# A minibinder against an archaeal PRC-barrel protein

The starting design was a 74-residue, four-helix minibinder that laid its second helix across a PRC-barrel domain-containing protein from Archaea. No experimental measurements were used, and all structures and binding effects described here are computational predictions.

Target sequence: MVKFIIGRQLVGKKVVTNDGFDVGRFIDADISPITGKINAFIVEPNMDSNIANKLKIDSGQIKIPYNAVQAVNDYIVIDRKSM

Starting design: SERGKVLQSEIAALSEDDRLDLFDVMYFLAHNVKYYSFEELRERVREEIAGMSPRLREIILATVDAFFADEAAQ

Modelled complex:
């Protein structure tokens, strides 16, 4: 059975690294109009996170390459090395 | 291409809610393309988006077709 994931249910979902560091919360996705592929997850950084300070923040947002996303469950888990 | 530029501007103009609807479709395709044919997936998408505005459905299906074309080229 093919099941849809509802993107609105991802909004506000916590984003953590695979080694347990809090990054922030999911707010949007970047989709290529040329290939239809998901390029990145757009994350609102947790202001208390040391990881967020080491990432490029653009207009208050962190752009996480989609190939860094390992799992989408109760948390969005990203590979710290792919960031 | 002219079509790629038109689709790009159409996606950029979508509301936040409409962009999340597009994301749901593309996320579904990304995680199911290895298990089902393009025809099966396209039909499933058409069923899921039937309640959306005609304009949003057009944009979604255009993006889906771009995805299948890119996958076929892989």

On helix 2, binder F23 and Y27 covered a hydrophobic patch that included target I5, A29, I38 and F41. Binder D24 hydrogen-bonded to the backbone of target G7, and binder F28 lay against target V2, K3 and F4. Salt bridges joined binder D17 and D21 to target R8, and binder R19 to target D28. Helix 1 leaned on target P33, while helix 4 met the same loop from T35 to K37.

Each new design was made from the best one so far, the incumbent, and compared with it.

## D24M and Y27W

For the D24M/Y27W variant, the interface was predicted to bind far worse, and the starting design remained the incumbent. Binder D24 had bonded to the backbone of target G7, and binder Y27 had fitted against target I5, I38, Y66 and V72. The variant could not be placed reliably. Methionine cannot reproduce a carboxylate's hydrogen bonding, and tryptophan may have been too bulky, but either could have been responsible.

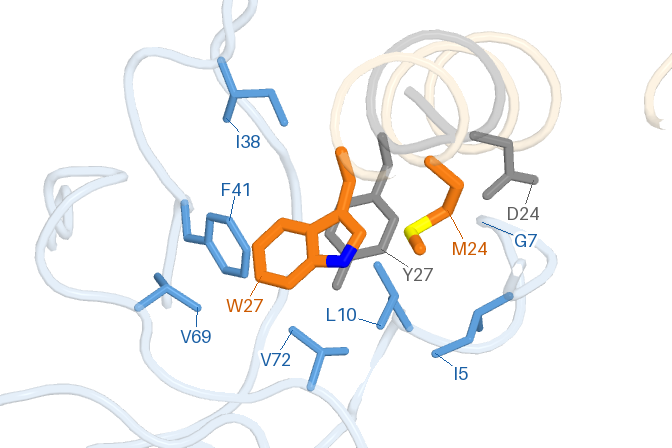
Y27W and D24M near target I5, G7, I38 and V72, with old side chains in gray, new ones in orange and target residues in blue. The close-ups each come from a single predicted structure, whose polar contacts are dashed; the text goes by what most predictions agree on, which may be fewer bonds.

## L61E and D70H

With L61E and D70H, the binder was computed to bind more strongly and became the incumbent. Binder position 61 made no lasting target contact in either form. Binder H70 stayed against target T35 and K37 but lacked the aspartate's salt bridge to the lysine, and the bridge from binder D17 to target R8 also disappeared. These contacts did not explain the gain.

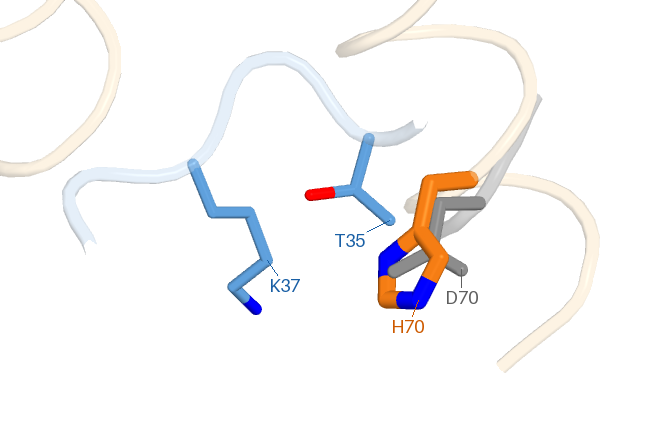
D70H beside target T35 and K37.

## D17Y and A66M

Set against the incumbent, the D17Y/A66M variant was about equal in predicted binding and was not kept. Both binder positions had only grazed the target. The tyrosine now rested on target R8 and the methionine on target I34, so added contact at the rim brought no evident net benefit.

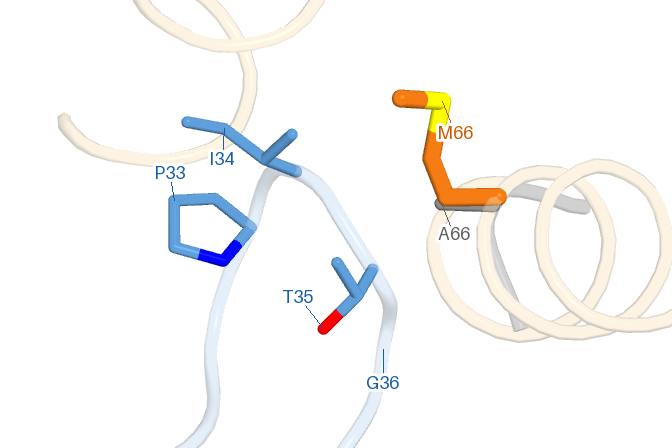
A66M beside the target loop from P33 to G36.

## D24N and F28R

The affinity of the D24N/F28R variant was estimated to be far lower than the incumbent's, and the pair was dropped. Binder D24 had engaged the backbone of target G7, and binder F28 had covered target F4. No dependable binding mode emerged afterwards. A neutral amide may accept the hydrogen bond less strongly, and arginine may be a poor substitute in an aromatic contact.

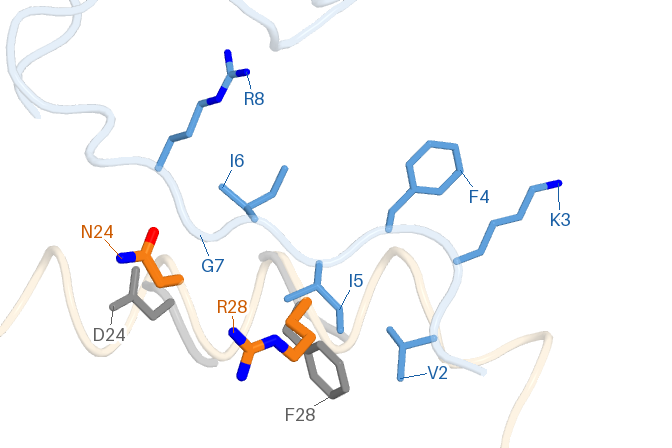
D24N and F28R along the target segment from V2 to R8.

## Y36I and F67E

The interface carrying Y36I and F67E was predicted to bind much worse, leaving the incumbent in place. Binder Y36 had lacked a persistent contact, whereas binder F67 had lain over target G36 and K37 and shared a backbone hydrogen bond with target T35. The variant's placement was uncertain. Loss of the ring covering that loop was a plausible cause, although Y36I could have contributed.

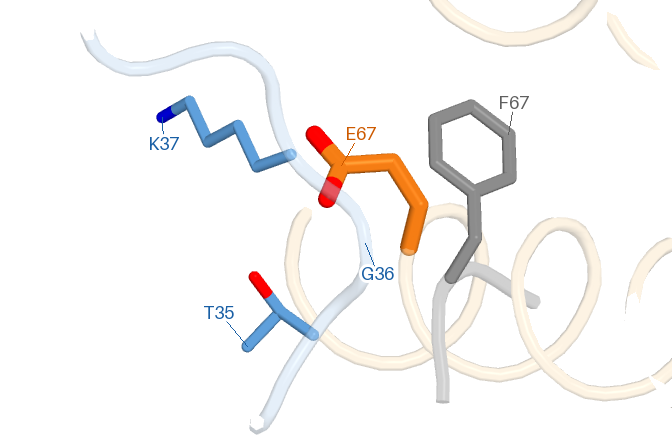
F67E next to target T35, G36 and K37.

## Q8L and L22V

With Q8L and L22V, the modelled binder bound far more weakly and was discarded. Binder L8 met target P33 as the glutamine had. The shorter V22, however, scarcely reached target I31, and binder I11 lost its contact with target P33. The pair seemed to loosen the grip on this stretch of the target.

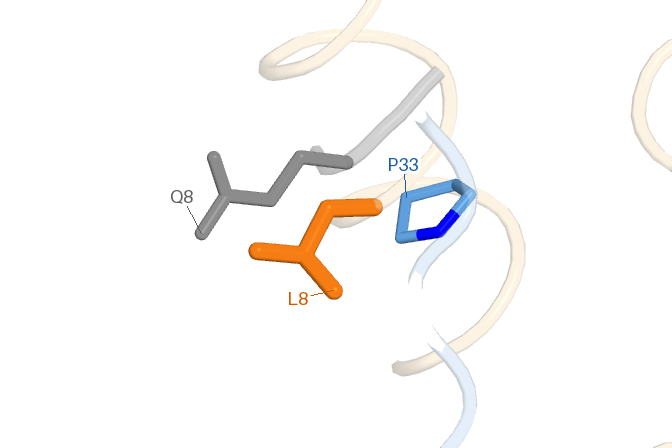
Q8L beside target P33.

## D17E and F23L

Compared with the incumbent, the D17E/F23L variant showed superior predicted binding, and both replacements were carried forward. Binder L23 retained the phenylalanine's contacts with target A29, I38 and F41, gave up target L10, and added target I5 and I31. Binder position 17 went from brushing target R8 to having no stable contact, and binder L20 also left that arginine. A branched aliphatic side chain may have fitted the patch better than a flat ring, although its effect was not isolated.

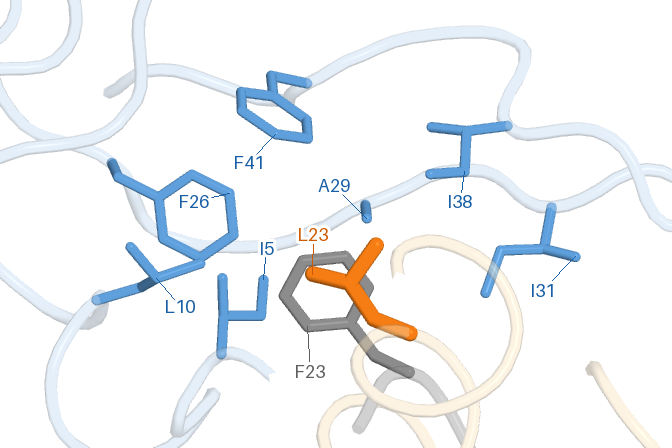
F23L among target I5, L10, A29, I31, I38 and F41.

## E16D and E48L

Estimated affinity fell with E16D and E48L, so the incumbent stood. Shortening binder residue 16 removed its marginal reach to target V11 and I27, while binder L48 touched target F4 as the glutamate had. Binder L20 lost target G7 and F26, and binder L23 lost target A29. A new hydrogen bond from binder D24 to the backbone of target R8 apparently did not compensate.

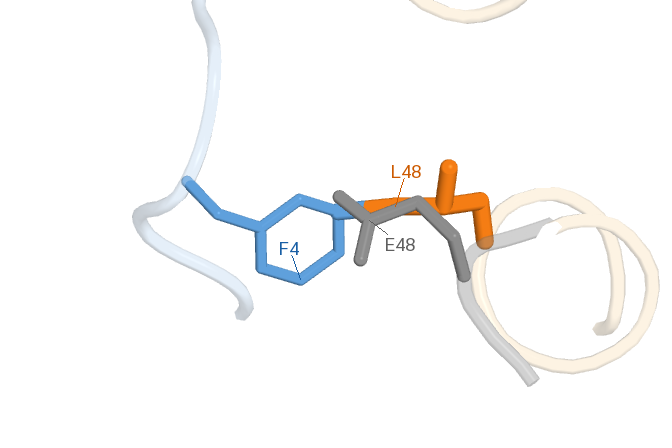
E48L beside target F4.

## F28Y and L41N

For F28Y with L41N, the computed interface bound far worse, and neither was retained. Binder F28 had spanned target M1 and F4, but the tyrosine held only F4. The faint contact of binder residue 41 with target M1 vanished, and binder N32 lost that methionine too. The more polar pair may have disturbed packing around the target's N terminus.

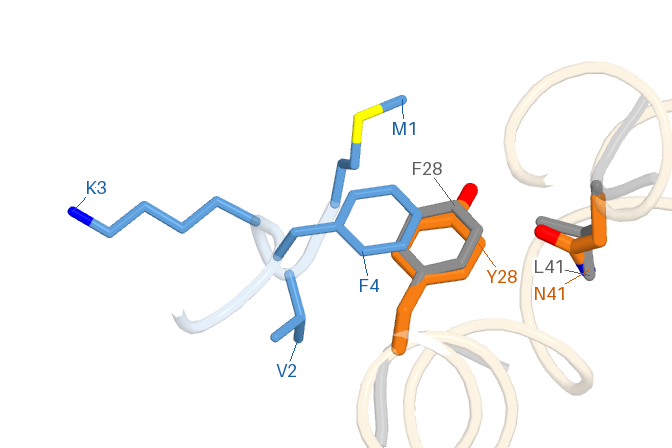
F28Y and L41N near target M1, V2, K3 and F4.

## I11M and R44I

The I11M/R44I binder was expected to bind much more weakly than the incumbent and was set aside. Binder residue 11 stayed on target P33, while binder residue 44 moved from target M1 to F4. At the centre, binder L23 exchanged target F41 for L10, and binder D24 lost target I5. The cost may have come from this wider rearrangement.

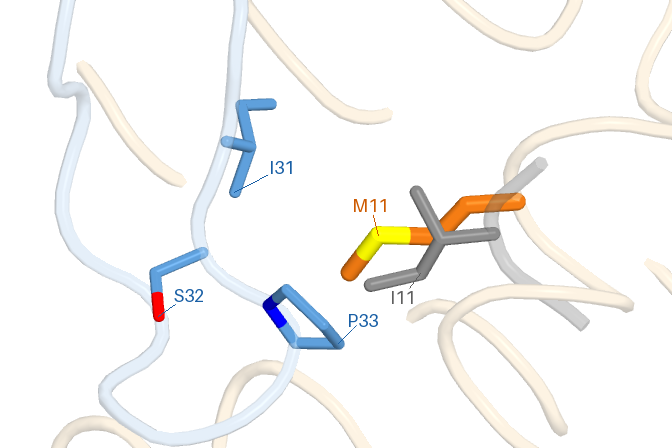
I11M near target I31, S32 and P33.

## Y27I and F67H

Against the incumbent, the predicted binding of Y27I/F67H was greatly inferior, and the pair went no further. Binder Y27 had contacted target I5, I38 and Y66, and binder F67 had covered target G36 and K37. No trustworthy complex was obtained. Isoleucine has less reach than tyrosine and histidine is more polar than phenylalanine, so both sites may have suffered.

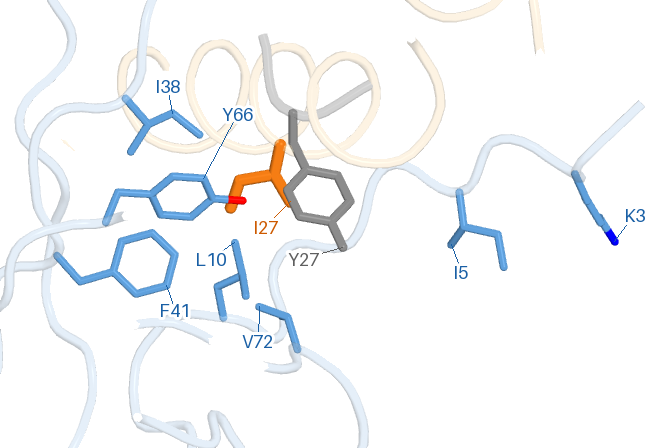
Y27I among target I5, I38, Y66 and V72.

## L22A and Y27L

The L22A/Y27L variant had a far lower estimated affinity and was not adopted. Binder L27 preserved the tyrosine's contacts with target I5, I38 and Y66, but binder A22 hardly reached target I31, where the leucine had rested. Binder N32 also released target M1 and V2. The result resembled the design containing L22V, although loss of the aromatic ring could also have mattered.

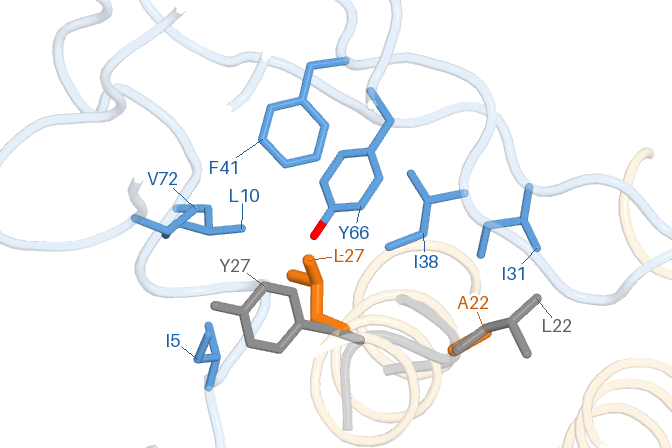
Y27L and L22A with target I5, I31, I38 and Y66.

## E16D and F28E

With E16D and F28E, the interface was modelled as binding far worse, and the incumbent was unchanged. Binder residue 16 again withdrew from target V11 and I27. Binder E28 touched target F4 and I6 in place of M1 and F4, and binder L23 lost target F41. A carboxylate among nonpolar side chains probably paid a price for shedding water.

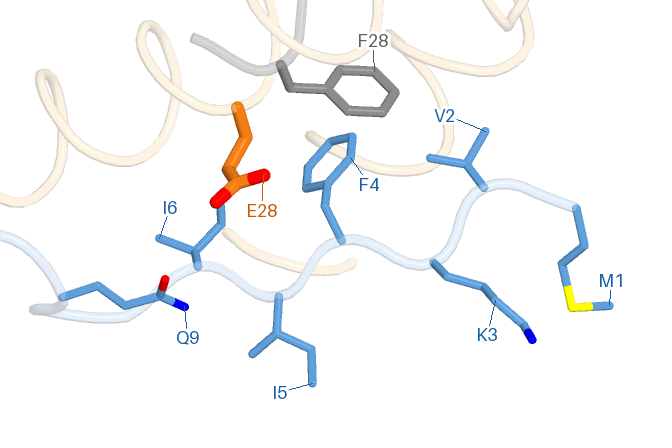
F28E near target M1, F4 and I6.

## N32H and R44H

The binder bearing N32H and R44H was predicted to bind more weakly and was passed over. Binder N32 had hydrogen-bonded to the backbone of target V2, and both original residues had touched target M1. Both histidines moved to target F4, with binder H44 bonding to its backbone and also reaching target K3 and I6. These contacts seemed not to repay the lost hold on the N terminus.

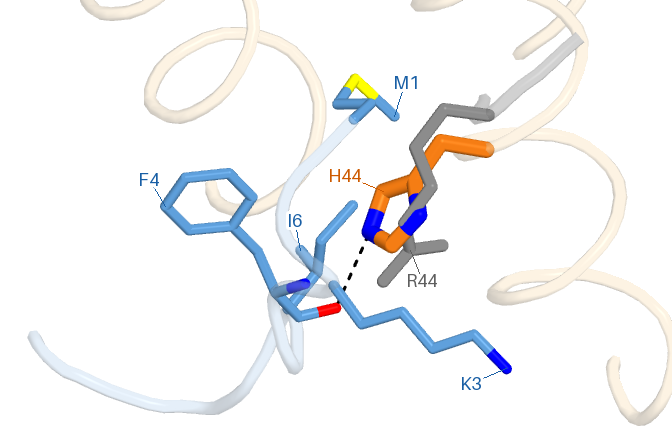
R44H with target M1, K3, F4 and I6.

## L7Q and F67Y

The L7Q/F67Y variant was indistinguishable from the incumbent in computed binding and did not replace it. Binder Q7 only skimmed target P33, where the leucine had sat, but binder V6 gained contact there. Binder Y67 covered target G36 and K37 as phenylalanine had, suggesting that this site tolerated a hydroxyl when the ring remained.

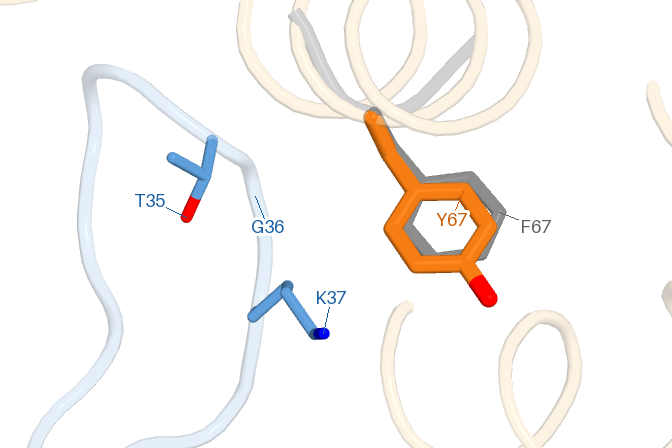
F67Y beside target T35, G36 and K37.

## F28W and N32F

Affinity was estimated to be much lower with F28W and N32F, and both were rejected. Binder W28 kept target F4 but traded M1 for I6. Binder F32 also settled on target F4, giving up the asparagine's contact with target M1 and its backbone bond to target V2. The larger rings may have crowded the N terminus out of position.

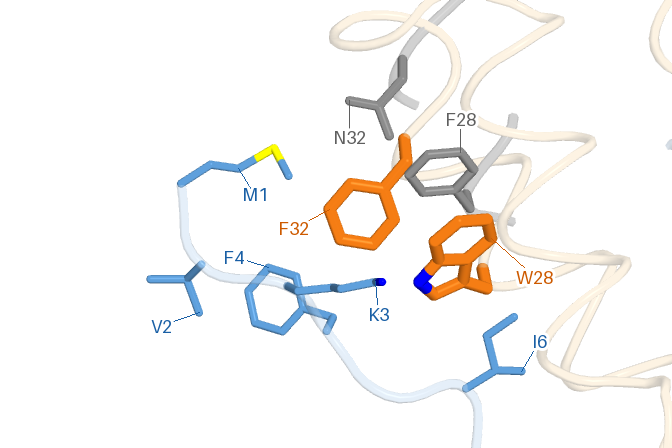
F28W and N32F near target M1, V2, F4 and I6.

## L22I and Y27V

The L22I/Y27V interface was predicted to bind far worse, so the incumbent was retained. Binder L22 had met target I31, and binder Y27 had reached target I5, I38 and Y66. The variant found no convincing placement. Both new residues are beta-branched, which could have destabilized helix 2 as well as altering its fit.

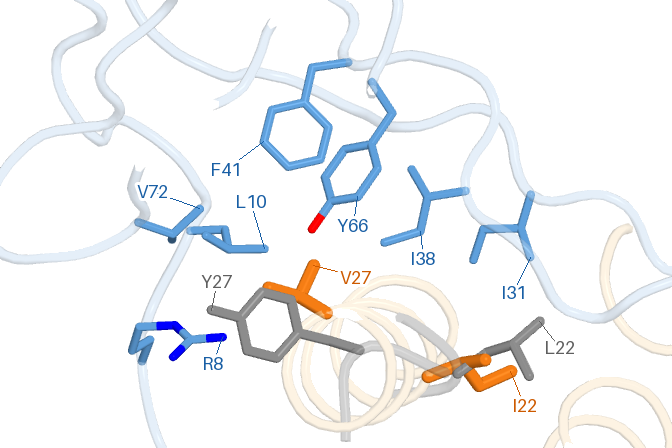
Y27V and L22I with target I31, I38, Y66 and V72.

## G4T and E16R

With G4T and E16R, the binder was computed to bind far more strongly and became the incumbent. Where glycine had only approached target P33, binder T4 rested against target P33 and I34. Binder R16 replaced the glutamate's glancing contacts with packing against target V11 and D28 and a hydrogen bond to the backbone of target I27. Binder L23 and M26 lost target I31. A positive charge probably suited the neighbourhood of target D28, but either replacement could have driven the gain.

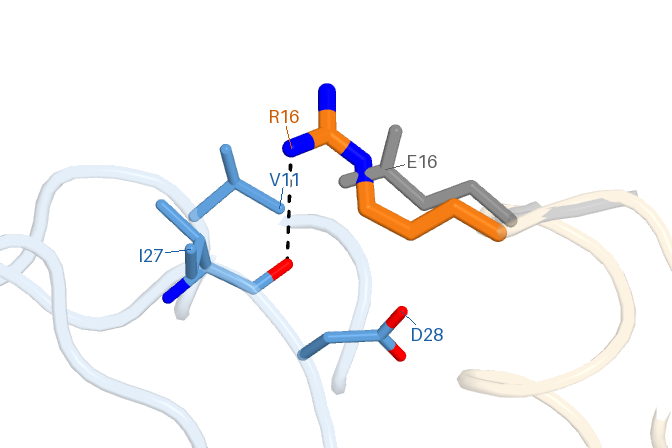
E16R beside target V11, I27 and D28.

## What the target wants from a binder

The best design carried G4T, E16R, D17E, F23L, L61E and D70H. Its interface was modelled with confidence, and its predicted binding was far better than that of the start.

Final design: SERTKVLQSEIAALSREDRLDLLDVMYFLAHNVKYYSFEELRERVREEIAGMSPRLREIIEATVDAFFAHEAAQ

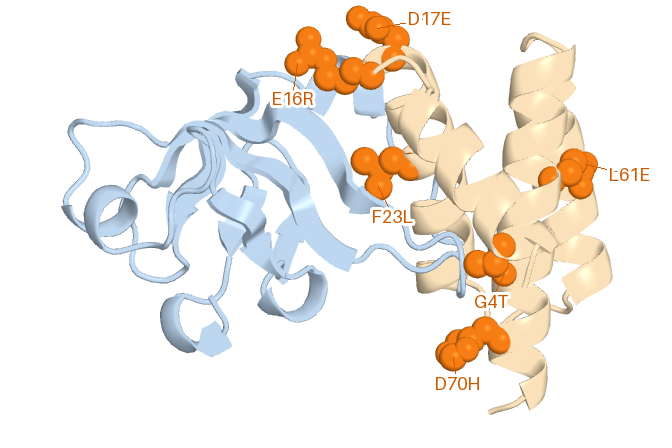
The final complex, with the target in pale blue, the binder in pale orange and side chains that differ from the start as orange spheres.

Because replacements came in pairs, preferences at single positions remain inferences. The predictions favored a hydrophobic face on binder helix 2, with leucine at 22 reaching target I31, leucine at 23 and tyrosine at 27 covering the patch around target I5 and I38, and phenylalanine at 28 spanning target M1 and F4.

Around that face, they favored polar side chains that engaged the target's backbone: binder R16 at target I27, binder D24 at target G7, and binder N32 at target V2. Salt bridges from binder R19 to target D28 and from binder D21 to target R8 were present at both start and finish. The target loop from P33 to K37 was suited by binder threonine at 4, phenylalanine or tyrosine at 67, and histidine at 70.

The predictions disfavored designs that shortened binder residue 22, replaced D24 or Y27, made position 28 larger or more polar, or put glutamate or histidine at 67. They also gave little reason to add peripheral contacts at the expense of the central packing or the hold on the target's N terminus.